Tuning a nanobody against a Bacillaceae HTH cro/C1-type domain-containing protein

The target sequence: MEDIIYIEIGKLIKKTRLLRNLTQQELSESINITRASIANIERGSQKISLYTLYQVAESLDVSPKSLLPEVEVLTKSQKNLNTDLDNLKERLTLKELEWVYQIKKKTENEGGLKDENKKEDRTES

The starting nanobody: QVQLVESGGGLVQSGDSLRLSCTASGRFLLLPDMGWYRQAPGKRRELVADIYFPTTRLYADSVKGRFTISRDNTKDTVYLQMNSLKPEDTAVYYCNAELIFSPTEYWGKGTQVTVSS

The predicted pose of the binder on its target:
Amino acid sequence: MEDIIYIEIGKLIKKTRLLRNLTQQELSESINITRASIANIERGSQKISLYTLYQVAESLDVSPKSLLPEVEVLTKSQKNLNTDLDNLKERLTLKELEWVYQIKKKTENEGGLKDENKKEDRTES
Amino acid sequence: QVQLVESGGGLVQSGDSLRLSCTASGRFLLLPDMGWYRQAPGKRRELVADIYFPTTRLYADSVKGRFTISRDNTKDTVYLQMNSLKPEDTAVYYCNAELIFSPTEYWGKGTQVTVSS
Repeated sequence: MEDIIYIEIGKLIKKTRLLRNLTQQELSESINITRASIANIERGSQKISLYTLYQVAESLDVSPKSLLPEVEVLTKSQKNLNTDLDNLKERLTLKELEWVYQIKKKTENEGGLKDENKKEDRTES
Repeated sequence: QVQLVESGGGLVQSGDSLRLSCTASGRFLLLPDMGWYRQAPGKRRELVADIYFPTTRLYADSVKGRFTISRDNTKDTVYLQMNSLKPEDTAVYYCNAELIFSPTEYWGKGTQVTVSS
């Protein structure tokens, strides 16, 4: 969940920047960080700080709330991925399927709770 | 595998309205981020409007107040209502969608909008 949230925040920052006709360089200069940091933030590979999120929002002239995915989106999307995997296999490329499996794996690890329909895999951890 | 199918383009006069639709064929897909880009001849493709479910709607300054993006989540369909069209809105309009939790993008084939003076 943690890394996944930053991917979606990055998408919202990128889209908002594009709609303001700003380059990554121009945005980075307006808030005094490197262009590489903006690129990493937009990709979700660098976890944006709350302070930097507010700086980005101010620079883009938007509410910080508009740069955050709502929890409903995250939980509903995660549930759909977990419950409809077979349908996804028919509609996705191998690359996309690998990515879905990585999300499913992360979700199970972050849950940390036993699944009564699955045997506990304590010997593997 | 995901296909986006645009419709609603055409030739209209300045001041007219058009409504574009884009339907995703992969209803199982988690597409909270859908939007419209446009590309005029000889120009770069530019983002026009974006909807990030449930409440976030974003617009380019050049279309704000004239265009409205909306979404019917029960049909995996996004709409672009284009009012007060101008000749500079003439372009091929492309639907875009991004898979939740992934950098993966899907693009439609585009629909032509032509606005005569």

The site is mostly helical. One target stretch presents charged E8, K11 and K15 alongside L12, L18 and L19, while later helices contribute V73, S77, L81 and I103. The nanobody meets it with all three CDRs and some framework, numbered sequentially here rather than by an antibody scheme.

Every structure and outcome below comes from computation, with nothing measured at the bench. Each variant is built on, and compared with, the best design so far, called the reference. Mutations are always in the nanobody.

1. Problem: What do F28L in CDR1 and F101V in CDR3 do? Solution: Predicted affinity falls. In the reference, F28 rests against target D84 and L88, and F101 nestles among I4, L74, L81 and I103. Smaller side chains probably fill these spaces less well, but the variant cannot be placed reliably, and neither mutation can be blamed alone.

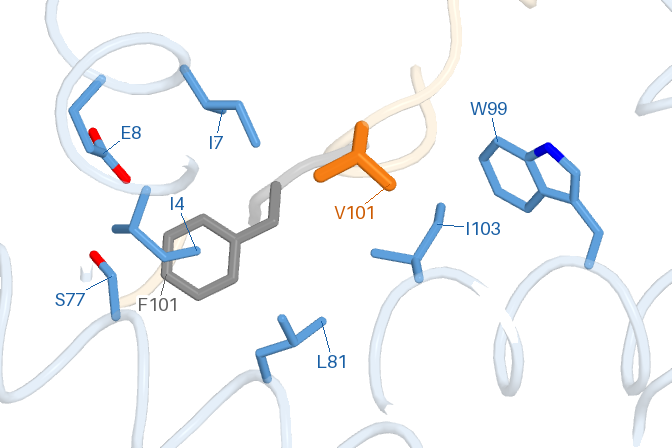
F101V near target I4, E8, L81 and I103, with the old side chain gray, the new one orange and target residues blue. Each close-up shows one of several predicted models, with close polar atoms joined by dashes; the discussion ignores those that don't recur across predictions.

2. Problem: How do F53L and T56V in CDR2 fare? Solution: The variant is predicted to bind more weakly. F53 lies against target V73, while T56 only grazes L12 and S66. Losing the ring may cost packing, though the new pose is too uncertain to tell.

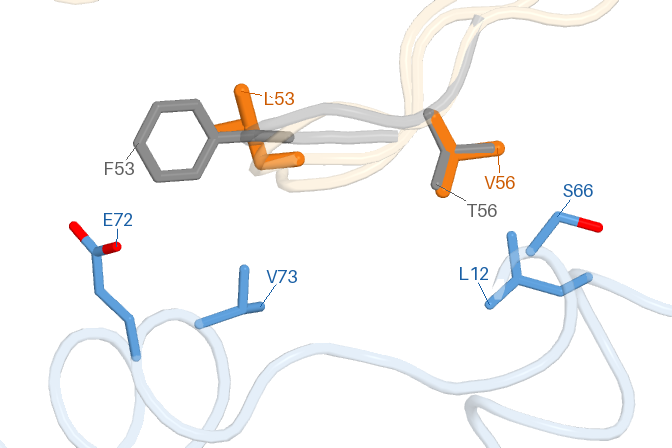
F53L and T56V laid onto the reference pose, with target L12, S66 and V73.

3. Problem: What about I100A in CDR3? Solution: Predicted affinity decreases. Isoleucine contacts target E8 and S77, and a lone methyl group plausibly covers too little of that surface. No dependable pose emerges to confirm this.

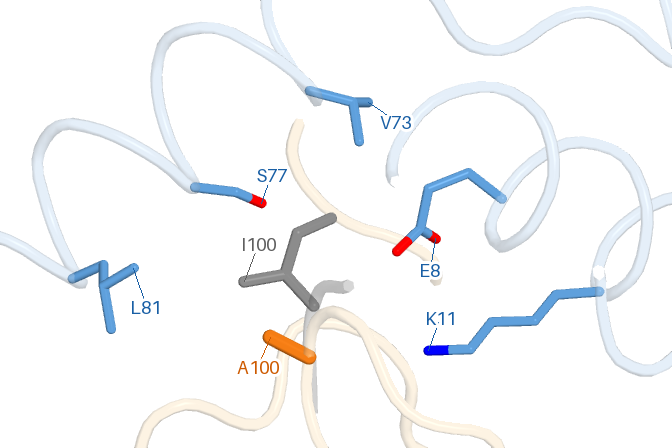
I100A with target E8, K11 and S77.

4. Problem: What follows from Y52Q and L58E in CDR2? Solution: Predicted affinity falls sharply. Y52 hydrogen-bonds to target E8 and touches L12 and P69, while L58 meets T16 and L19. Polar replacements likely suit these partly greasy surfaces poorly, although the variant's position is unresolved.

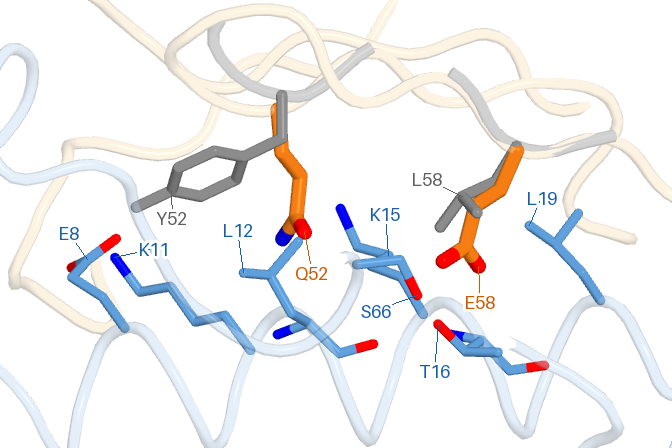
Y52Q and L58E laid onto the reference pose, with target E8, L12, T16 and L19.

5. Problem: What happens with P32S and D33S in CDR1? Solution: The variant is predicted to bind much more tightly and becomes the reference. Position 32 lets go of target V73, and position 33 trades its K15 salt bridge for a faint touch. The pose shifts, bringing nanobody F28 to target E96, L31 to L81 and Y52 to K15, while P54 leaves E70 and I100 leaves S77. Removing a rigid proline and a charge may let the loop settle differently.

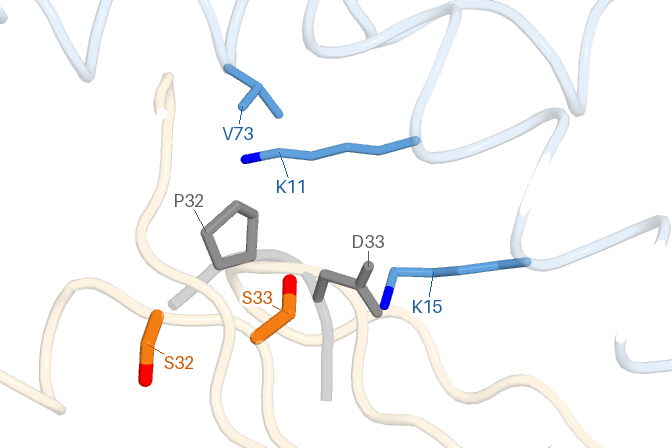
P32S and D33S with target K11, K15 and V73.

6. Problem: How do Y52L in CDR2 and L99F in CDR3 perform? Solution: Predicted affinity drops steeply. L52 keeps contact with target K15 but loses L12 and the hydrogen bond to E8, which leucine's side chain cannot make. F99 moves from target W99 to V100 and gives up its backbone bond to K11. New contacts elsewhere, including nanobody E98 pairing with target K14, apparently fail to compensate.

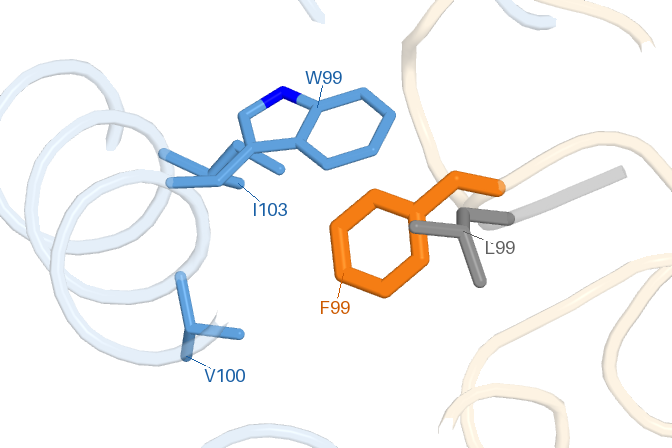
L99F with target W99, V100 and I103.

7. Problem: What does T104E in CDR3 do? Solution: The variant is predicted to bind more weakly. T104 skims target K95, yet glutamate forms no lasting salt bridge there. Elsewhere, nanobody R27 pairs with target E96 while F101 loses L81, so the cost may be indirect.

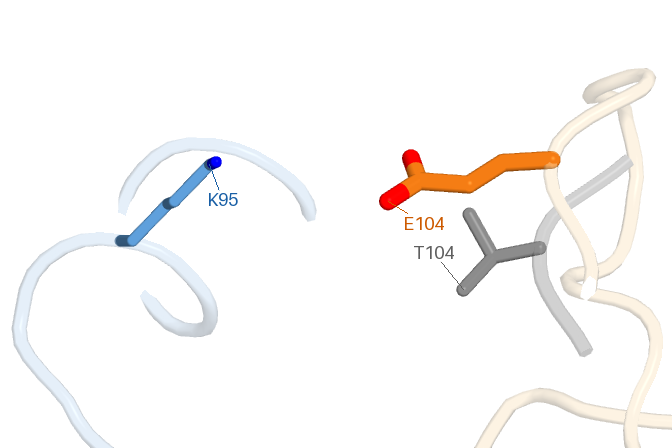
T104E beside target K95.

8. Problem: How does Y52K in CDR2 fare? Solution: Predicted affinity decreases greatly, and the pose becomes uncertain. Lysine could in principle pair with target E8, but it lacks the ring that lies against L12 and K15, and it brings positive charge toward K15. Together with variants 4 and 6, this suggests the position needs both tyrosine's ring and its hydroxyl.

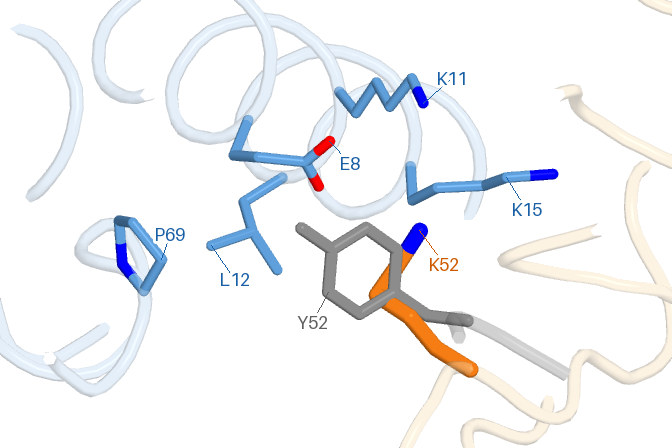
Y52K with target E8, K11, L12 and K15.

9. Problem: What comes of L58F in CDR2 with L99M in CDR3? Solution: Predicted affinity falls. F58 keeps target K15 and L19 and adds L12, while M99 preserves leucine's backbone bond to K11 and its contact with target W99. CDR1 contacts also rearrange, but nothing clearly accounts for the decline.

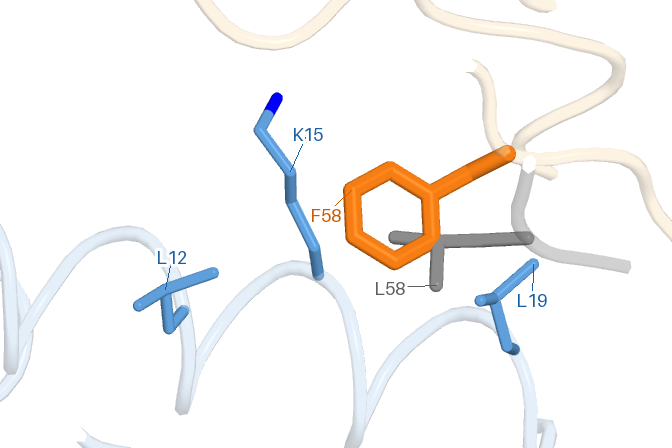
L58F with target L12, K15 and L19.

10. Problem: What about I100Y and S102F in CDR3? Solution: Weaker binding is predicted. Y100 exchanges a backbone bond to target W99 for contact with E8, V73 and S77, and F102 adds target V100 and I103. The pose shifts, however, separating nanobody Y52 from target K15 and L99 from W99. The added bulk may displace an arrangement that already fits.

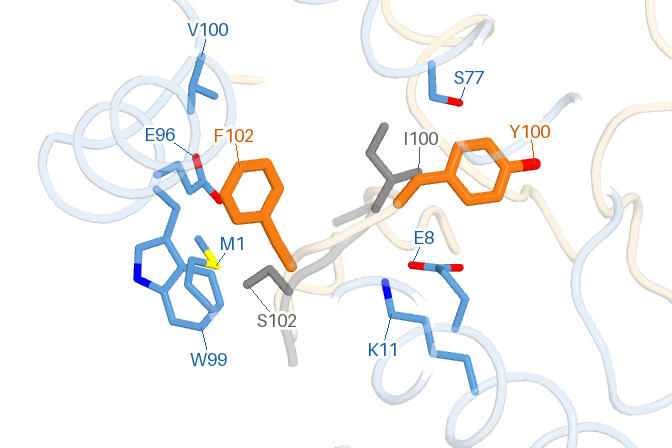
I100Y and S102F with target E8, S77, W99 and V100.

11. Problem: What does L58Y in CDR2 do? Solution: Predicted affinity decreases. Tyrosine touches target K15 and L19 just as leucine does, and nanobody E105 even gains a salt bridge to K14. The contacts leave this unexplained, though variants 4 and 9 are also consistent with a preference for leucine.

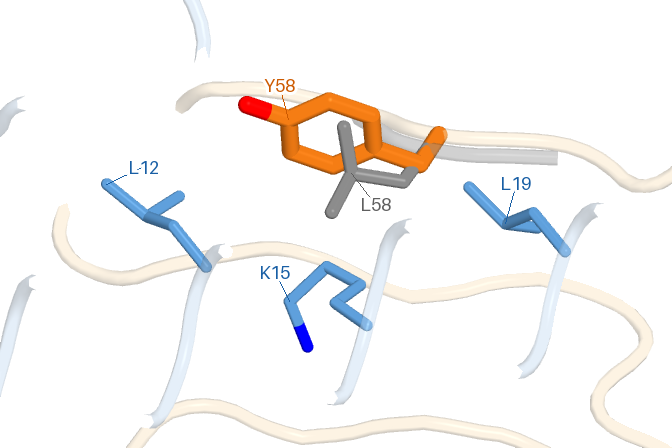
L58Y with target L12, K15 and L19.

12. Problem: What happens when S33D restores the original CDR1 aspartate? Solution: The variant is predicted to bind more weakly. D33 touches target K15 without recovering the salt bridge and sits near the like-charged E8, while nanobody F101 loses target L81 and I103. Repulsion is a plausible cause, and the reversal suggests that D33S supplies at least part of the gain in variant 5.

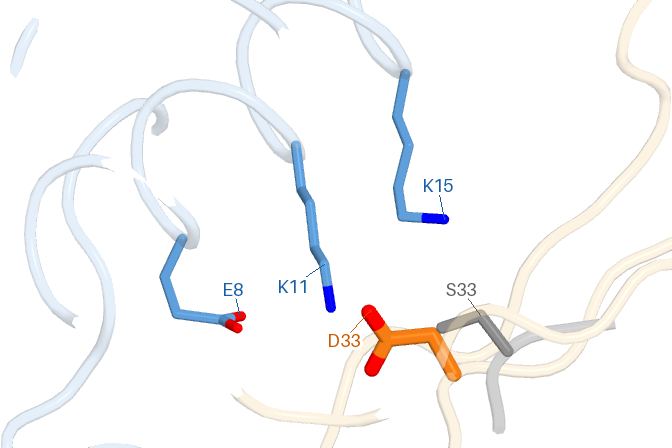
S33D with target E8, K11 and K15.

13. Problem: How do F28N in CDR1 and T104V in CDR3 fare? Solution: Predicted affinity is essentially unchanged, and the reference stays. N28 abandons phenylalanine's contacts with target L92 and E96, and V104 loses a marginal touch on K95. Neither original side chain seems essential in this pose, unless the two effects cancel.

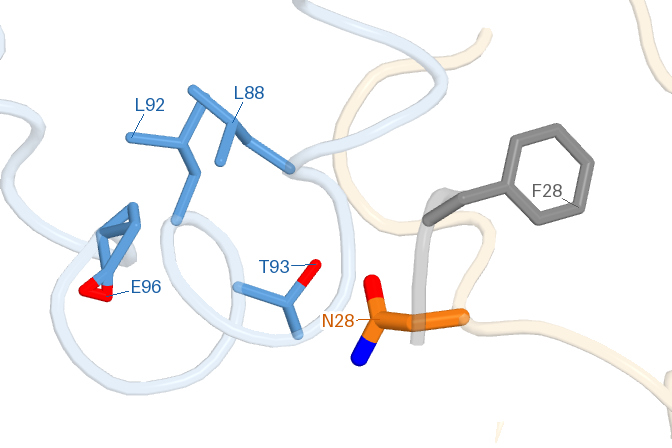
F28N with target L88, L92 and E96.

14. Problem: What does P54E in CDR2 do? Solution: Predicted affinity rises, making this the reference. Proline only brushes target V73, and glutamate finds no stable partner. Elsewhere, nanobody S32 and S33 gain hydrogen bonds to target K11 and K15, and L29 reaches D84, while contacts from F28 to E96, L31 to L81 and Y52 to K15 lapse. The benefit looks indirect, perhaps arising from a more flexible CDR2.

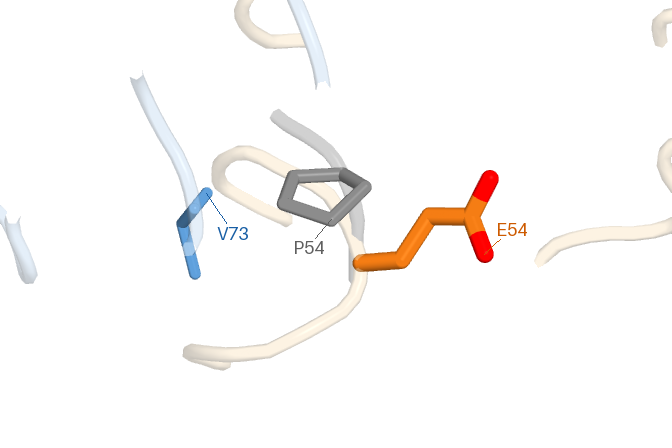
P54E beside target V73.

15. Problem: What follows from I100A and F101G in CDR3? Solution: Predicted affinity falls. A100 loses the backbone bond to target W99 and only skims its neighbours. G101 keeps its backbone bond to E8 but sheds the ring's contacts with target I4, S77, Q78 and I103. Lost packing is the likely cause, echoing variants 1 and 3.

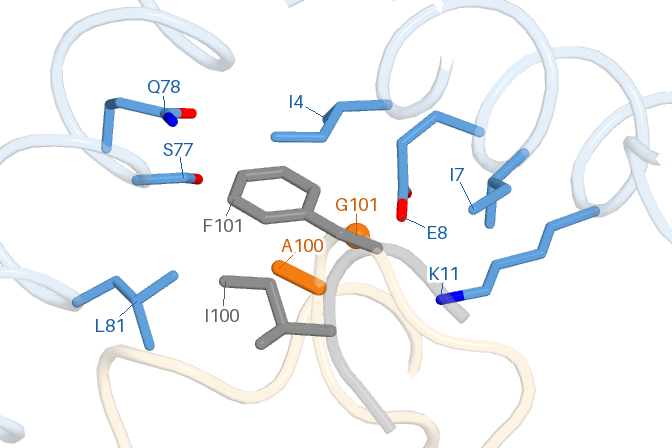
I100A and F101G with target I4, E8, S77 and Q78.

16. Problem: What about T55S in CDR2 with L99P in CDR3? Solution: Predicted affinity holds about level, so the reference stays. S55 drops a slight contact with target V73. P99 loses target W99 but retains the backbone bond to K11, which may matter more here than the side chain, although variant 9 keeps that bond and still declines.

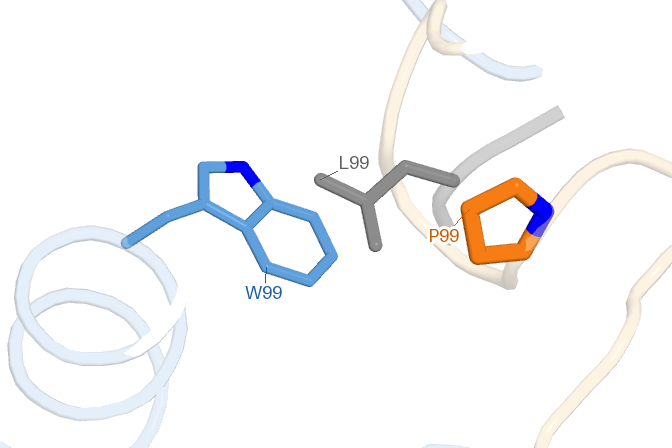
L99P beside target W99.

The best design is variant 14, carrying P32S, D33S and P54E. It is predicted to bind much more tightly than the start, with moderate confidence in the modelled interface.

Its sequence: QVQLVESGGGLVQSGDSLRLSCTASGRFLLLSSMGWYRQAPGKRRELVADIYFETTRLYADSVKGRFTISRDNTKDTVYLQMNSLKPEDTAVYYCNAELIFSPTEYWGKGTQVTVSS

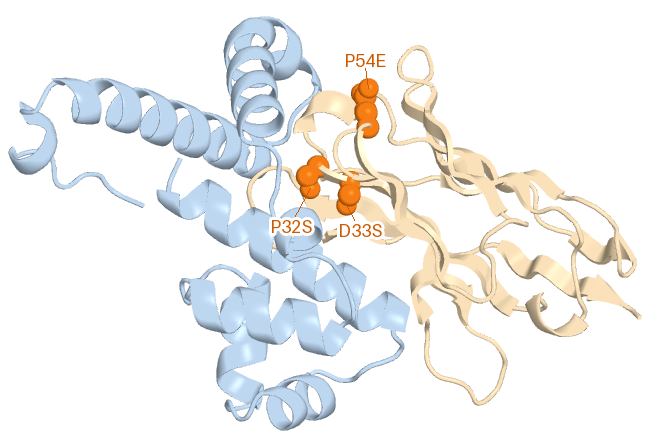
The final complex, with the target pale blue, the nanobody pale orange and side chains that differ from the start as orange spheres.

So what does this target want? The predictions favor a polar network around its E8, K11, K14 and K15. Nanobody Y52 hydrogen-bonds to E8, small neutral serines at 32 and 33 bond to the lysines, and acidic D50, E98 and E105 supply salt bridges, though those acids are never varied. The CDR3 backbone also grips E8 and K11.

Around that network, the predictions favor well-sized hydrophobic side chains on the nanobody: isoleucine at 100, leucine at 58 against target L19 and, on evidence from paired mutations, phenylalanine at 53 and 101. Glutamate beats proline at 54 without a direct contact. Avoid replacing Y52, shrinking 100 or 101, adding rings at 58 or at 100 and 102 together, and placing an acid at 33 or 104 just because a target lysine is nearby.